# Reading a nanobody interface on a winged helix-turn-helix protein

The surface this nanobody covers combines helices, neighbouring loops and the C-terminal tail of its target, a winged helix-turn-helix domain-containing protein from Burkholderiaceae.

Target sequence: MNERKKSPRGASFPKEPVIRGGESTASIQMRMGRYYHALRQFWKSNGIDVQSTETTAQCERLAAILRLQGSRGLGSLEGRAAGGFVQLPTRISDLKEDGFDIASIPENKHGGDGLFHMRTARYVLISEPKRAAA

Starting nanobody: QVQLQESGGGLVEAGGSLRLSCLGSGLISSFMFTGWFRQAPGKEREFVASISVLGTLINYADSVKGRFTISRDNAKNTVYLQMSSLKPEDTAVYYCAGWRRGRWNVWGQGTQVTVSS

Predicted structure:
Amino acid sequence: MNERKKSPRGASFPKEPVIRGGESTASIQMRMGRYYHALRQFWKSNGIDVQSTETTAQCERLAAILRLQGSRGLGSLEGRAAGGFVQLPTRISDLKEDGFDIASIPENKHGGDGLFHMRTARYVLISEPKRAAA
Amino acid sequence: QVQLQESGGGLVEAGGSLRLSCLGSGLISSFMFTGWFRQAPGKEREFVASISVLGTLINYADSVKGRFTISRDNAKNTVYLQMSSLKPEDTAVYYCAGWRRGRWNVWGQGTQVTVSS
Repeated sequence: MNERKKSPRGASFPKEPVIRGGESTASIQMRMGRYYHALRQFWKSNGIDVQSTETTAQCERLAAILRLQGSRGLGSLEGRAAGGFVQLPTRISDLKEDGFDIASIPENKHGGDGLFHMRTARYVLISEPKRAAA
Repeated sequence: QVQLQESGGGLVEAGGSLRLSCLGSGLISSFMFTGWFRQAPGKEREFVASISVLGTLINYADSVKGRFTISRDNAKNTVYLQMSSLKPEDTAVYYCAGWRRGRWNVWGQGTQVTVSS
């Protein structure tokens, strides 16, 4: 039930690989690379596309991704490799300064380098700034 | 620092239309949001509409939904408020504002909109 039907909106959210013991670094790199590519395509199909290196535009794109992904949030490894966020923690900090409430949750994950990374961040959007007040 | 200048206000009959413009002296796209507020005499300034820098998040006050449209043209460094089906209660000074550091930090001087019955 939980493997295939992840999204109610038609397009399925890409399935993150499950990495097993004994799998080679090269194999992990290849599978993670495919996952990151699928993630980029999923965002693009939802109207989120990488068009600008300007900081404010990148912050809006990041907020849109966090909004789309809800409680799943966005892993720091995903943001760098799939989203092209070179300075992801800084962009998260910029959003927080602009009134976004974003939780940072530690996790252990394999990255695009095929290596296991401990205590990486996963960012979850809790609330957006209330813009109706002057 | 970016300065904002409103234009397009004036006197219009009820049921009419106006388009307000907000031009930045520097890049208006440096604000996460740009918005419109209004203030009638003796009343507090109230939110009208906002638009994000890429235009993907737009909000309206309930009192203007379906009648006003916020839009932007980054090539012209301008944010617009298209006002239609205007009512006398829309009479106010309209202000453009830029969101920075978690608040509406930068404000224009305002443009008067007067709707006669």

All structures and binding outcomes here come from computation rather than measurement. Residues are numbered sequentially along each chain, not by an antibody scheme. Each design mutates the best one so far, called the reference.

## 1. R101H

Is the R101H variant expected to keep, gain or lose binding?

Prediction: Likely to keep it.

This CDR3 residue hydrogen-bonds to target D98 through its backbone, which histidine does too. The reference retains arginine.

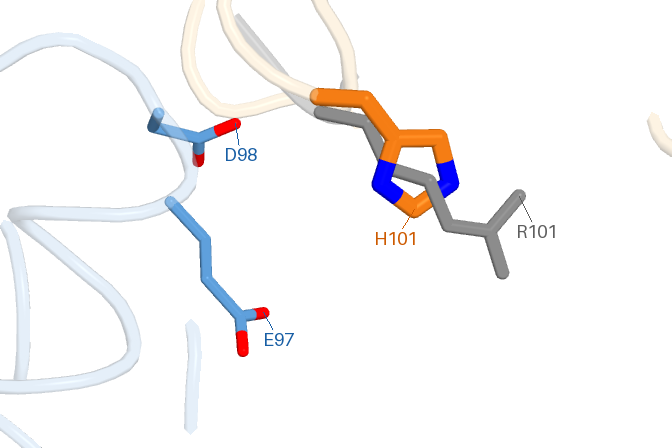
R101H beside target E97 and D98, with the old side chain gray, the new one orange and target residues blue. The close-ups each come from a single predicted structure, whose polar contacts are dashed; the text goes by what most predictions agree on, which may be fewer bonds.

## 2. S29N/L54N

If we introduce S29N/L54N, should the binder improve?

Prediction: No, expect a steep decline.

S29 in CDR1 only grazes the target, whereas L54 in CDR2 rests against target A57 and E60. The variant cannot be placed reliably and is dropped. Polar asparagine may spoil leucine's packing, but neither mutation is tested alone.

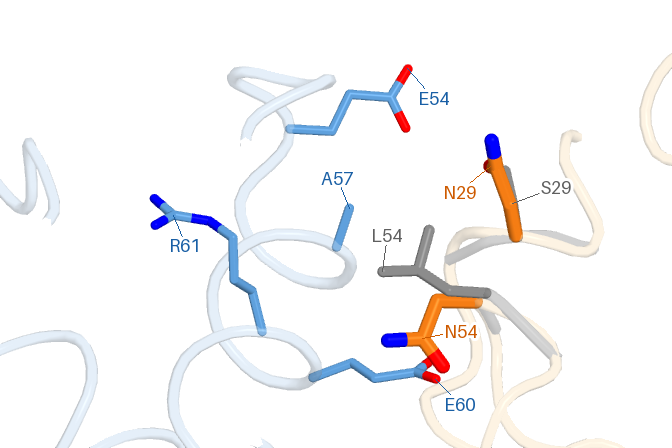
S29N/L54N laid onto the reference pose, near target E54, A57, E60 and R61.

## 3. R100Y

How does R100Y fare against the reference?

Prediction: About equally.

Either residue at this CDR3 position merely brushes target D98. Elsewhere, binder N59 gains a hydrogen bond to target R131, and binder M32 loses contact with target F100. The reference stands.

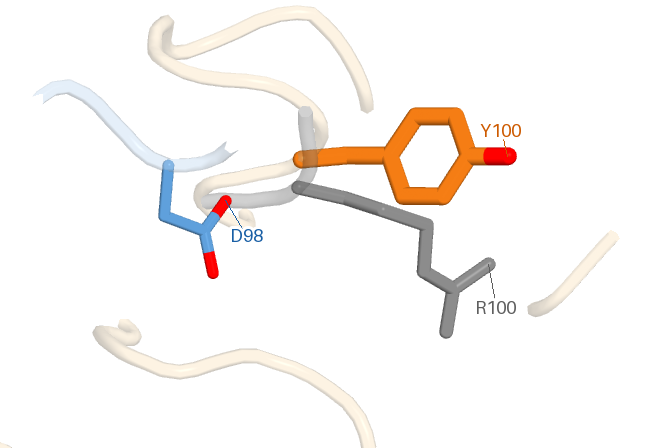
R100Y beside target D98.

## 4. S50F

Does S50F compromise recognition of the target?

Prediction: No, recognition improves.

The small CDR2 serine scarcely reaches target R131. Phenylalanine lies against it, taking over that contact from binder F47, while binder M32 picks up target L95. An aromatic ring offers a broad surface for arginine's long side chain, which plausibly explains the gain. S50F is carried forward.

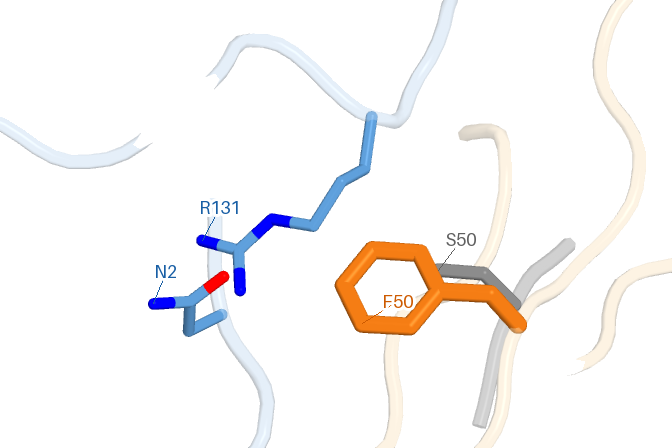
S50F with target N2 and R131.

## 5. S52Q/I58V

S52Q/I58V would impair recognition: true or false?

Prediction: True, and severely.

In CDR2, S52 hydrogen-bonds to target E60, while I58 makes no lasting target contact. The variant has no dependable binding pose and is discarded. The longer glutamine may not fit beside that glutamate, though I58V could also contribute.

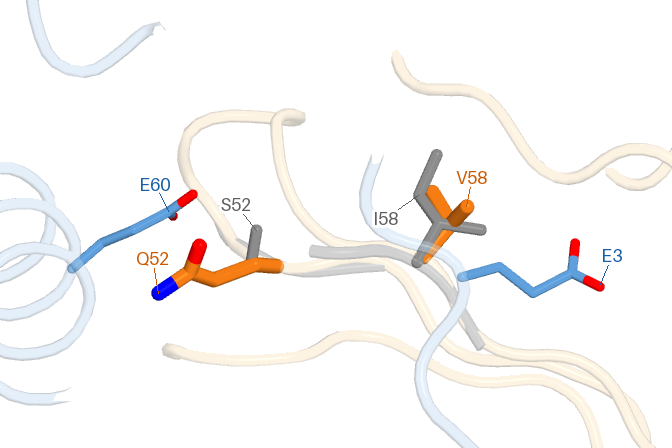
S52Q/I58V laid onto the reference pose, with target E3 and E60.

## 6. M32L

How does the M32L variant bind compared with the reference?

Prediction: It binds more tightly.

This CDR1 methionine sits against target C59, E60, L95 and F100, a largely hydrophobic patch. Leucine trades target L95 for target T56 and keeps the rest, while the binder's own T56 loses its packing against target E60. The branched, less flexible leucine may fit more readily, although the contacts alone do not settle why. M32L joins the reference.

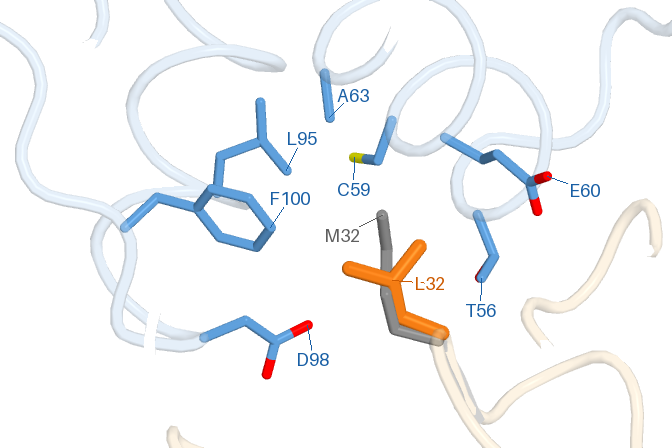
M32L among target T56, C59, E60, L95 and F100.

## 7. F50L/R101E

Would you expect F50L/R101E to keep, gain or lose binding?

Prediction: Likely to lose a great deal.

The pair removes the ring against target R131 and puts a negative charge near acidic target E97 and D98. No convincing complex emerges, so poorer packing and charge repulsion are only possible causes. Neither mutation is kept.

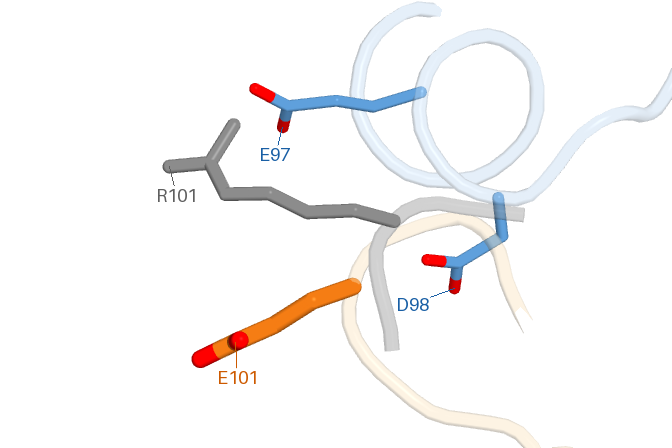
R101E beside target E97 and D98.

## 8. R101H

If we introduce R101H into the present reference, should it improve?

Prediction: No, expect no meaningful change.

The backbone hydrogen bond to target D98 again survives, suggesting that arginine's side chain is dispensable here. The reference is unchanged.

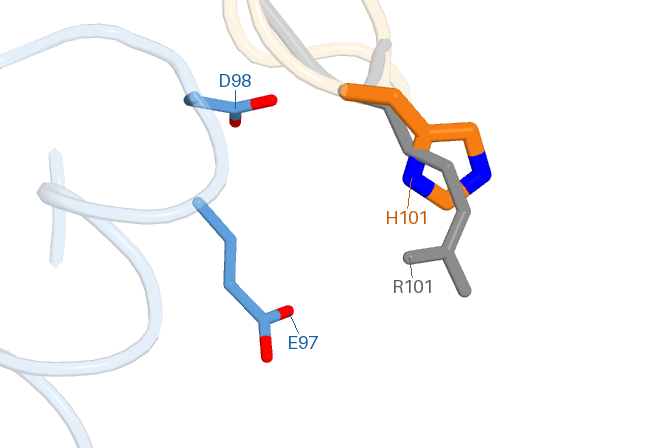
R101H near target E97 and D98.

## 9. S52L

How does S52L fare?

Prediction: Far worse than the reference.

Leucine adds bulk and removes the hydroxyl that bonds to target E60, and the binder's placement becomes uncertain. This single mutation suggests that the position needs a small polar residue, consistent with design 5. Serine stays.

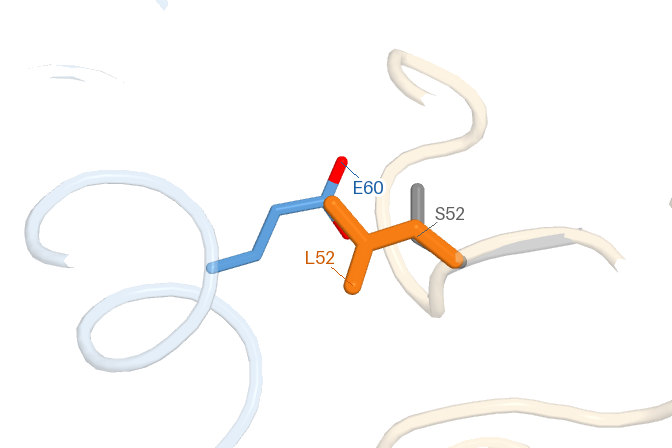
S52L laid onto the reference pose, beside target E60.

## 10. L57F

Does L57F compromise recognition?

Prediction: No, recognition is essentially unaffected.

L57 in CDR2 lightly touches target E60, R67 and R131. Phenylalanine settles against target E60, A63, A64 and R67, but binder L32 loses target C59 and F100. These shifts may offset each other, and L57F is not kept.

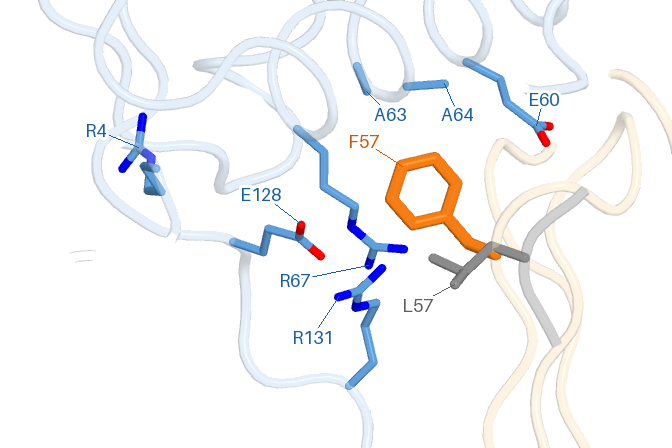
L57F among target E60, A63, A64, R67 and R131.

## 11. F33L/F50L

F33L/F50L would impair recognition: true or false?

Prediction: True, by a wide margin.

F33 in CDR1 contacts target F100 and joins binder F50 against target R131. With both rings replaced, no trustworthy pose is found, and the reference stands. Leucine may cover arginine poorly, but although F50L also appears in design 7, its effect is never isolated.

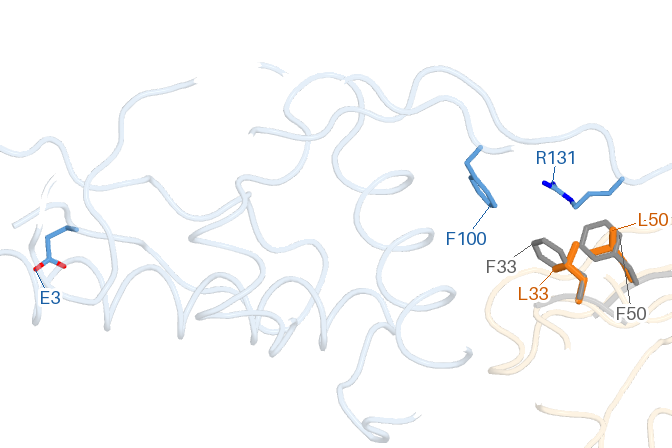
F33L/F50L with target E3, F100 and R131.

## 12. L57S

How does the L57S variant bind relative to the reference?

Prediction: About as tightly.

Serine skims target E60 and R131 much as leucine does, so hydrophobic bulk here seems to contribute little. The reference keeps leucine.

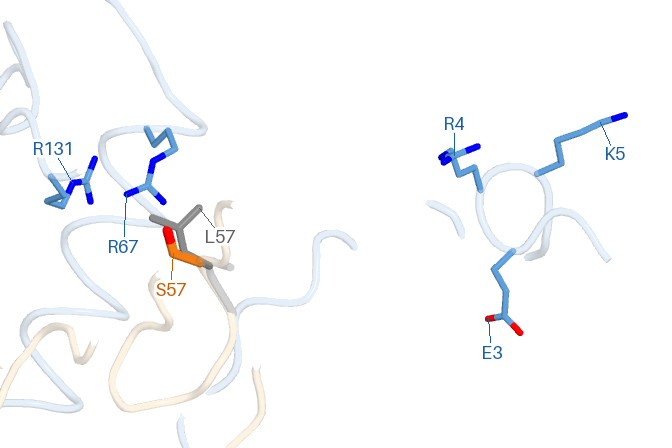
L57S with target R67, R131 and the N-terminal E3, R4 and K5.

## 13. F33Y/T56I

Is F33Y/T56I likely to keep, gain or lose binding?

Prediction: Likely to gain it.

Tyrosine gives up target F100 but stays against target R131 and adds a hydrogen bond to it. In CDR2, isoleucine loses threonine's side-chain hydrogen bond to target E60, preserves the backbone one, and nestles against target E60 and A64. The backbones of binder S30 and G102 also gain bonds to target T56 and D98, respectively. Either mutation could drive the gain, and both are carried forward.

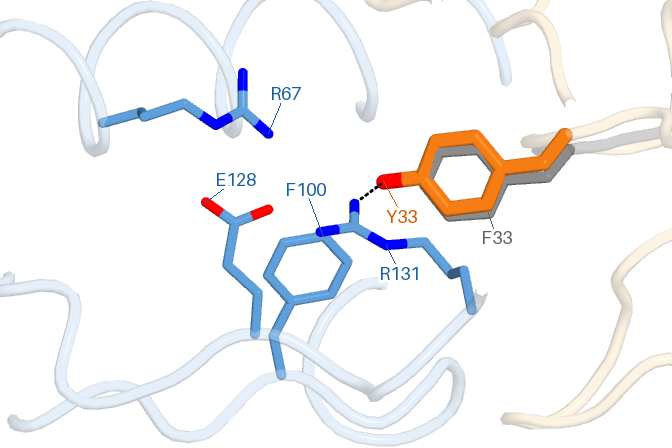
F33Y with target R67, F100, E128 and R131.

## 14. F50E/R101K

Should we expect F50E/R101K to improve the binder?

Prediction: No, expect a decline.

Both new residues form salt bridges, E50 with target R131 and K101 with target E97. However, binder F37 and W104 lose their contacts with target A133. Charge pairing may not repay the cost of shedding water, the missing ring and the disturbed tail contacts. The pair is dropped.

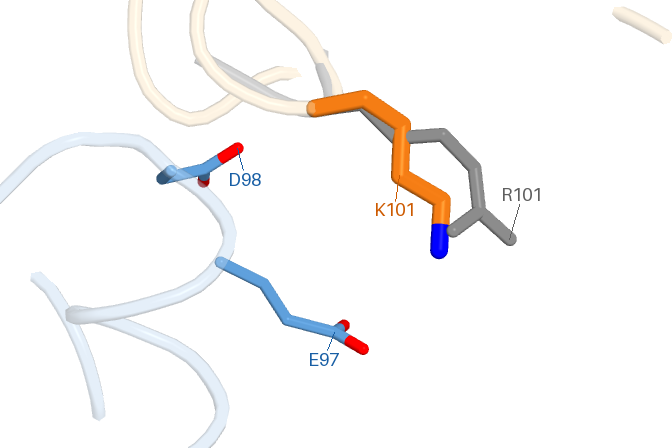
R101K beside target E97 and D98.

## 15. L57E

How does L57E fare compared with the reference?

Prediction: About equally.

Glutamate replaces leucine's glancing contacts with salt bridges to target R67 and R131, but it also approaches negatively charged target E128. Attraction and repulsion may cancel, and the mutation is not adopted.

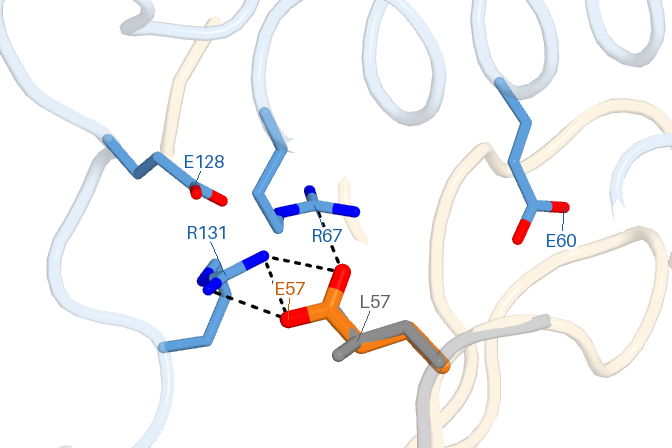
L57E among target E60, R67, E128 and R131.

## What this target wants from a binder

The best design overall is design 13, carrying M32L/F33Y/S50F/T56I. It is predicted to bind far better than the start, with a confidently modelled interface.

Final sequence: QVQLQESGGGLVEAGGSLRLSCLGSGLISSFLYTGWFRQAPGKEREFVAFISVLGILINYADSVKGRFTISRDNAKNTVYLQMSSLKPEDTAVYYCAGWRRGRWNVWGQGTQVTVSS

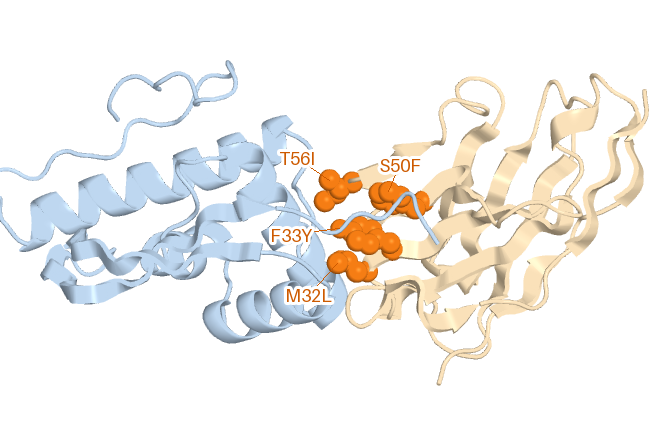
The final complex, with the target pale blue, the binder pale orange and side chains that differ from the start as orange spheres.

The predictions favor aromatic side chains around target R131, supplied by binder Y33, F50, W99 and W104. Framework F37, F47 and W107 cover the alanines that end the target's tail.

Around target E60, they favor a small hydroxyl at binder position 52, backbone hydrogen bonds from CDR2, and leucine at binder position 32. Isoleucine at binder position 56 is favored together with Y33. CDR3 meets target E97 and D98 largely through backbone bonds, and its position 101 accepts arginine or histidine. Binder positions 57 and 100 tolerate the replacements tried, without benefit.

The predictions argue against enlarging binder S52 and, on the less direct evidence of paired mutations, against removing the rings at binder positions 33 and 50, making 54 polar or making 101 acidic. An added salt bridge does not by itself promise better predicted binding.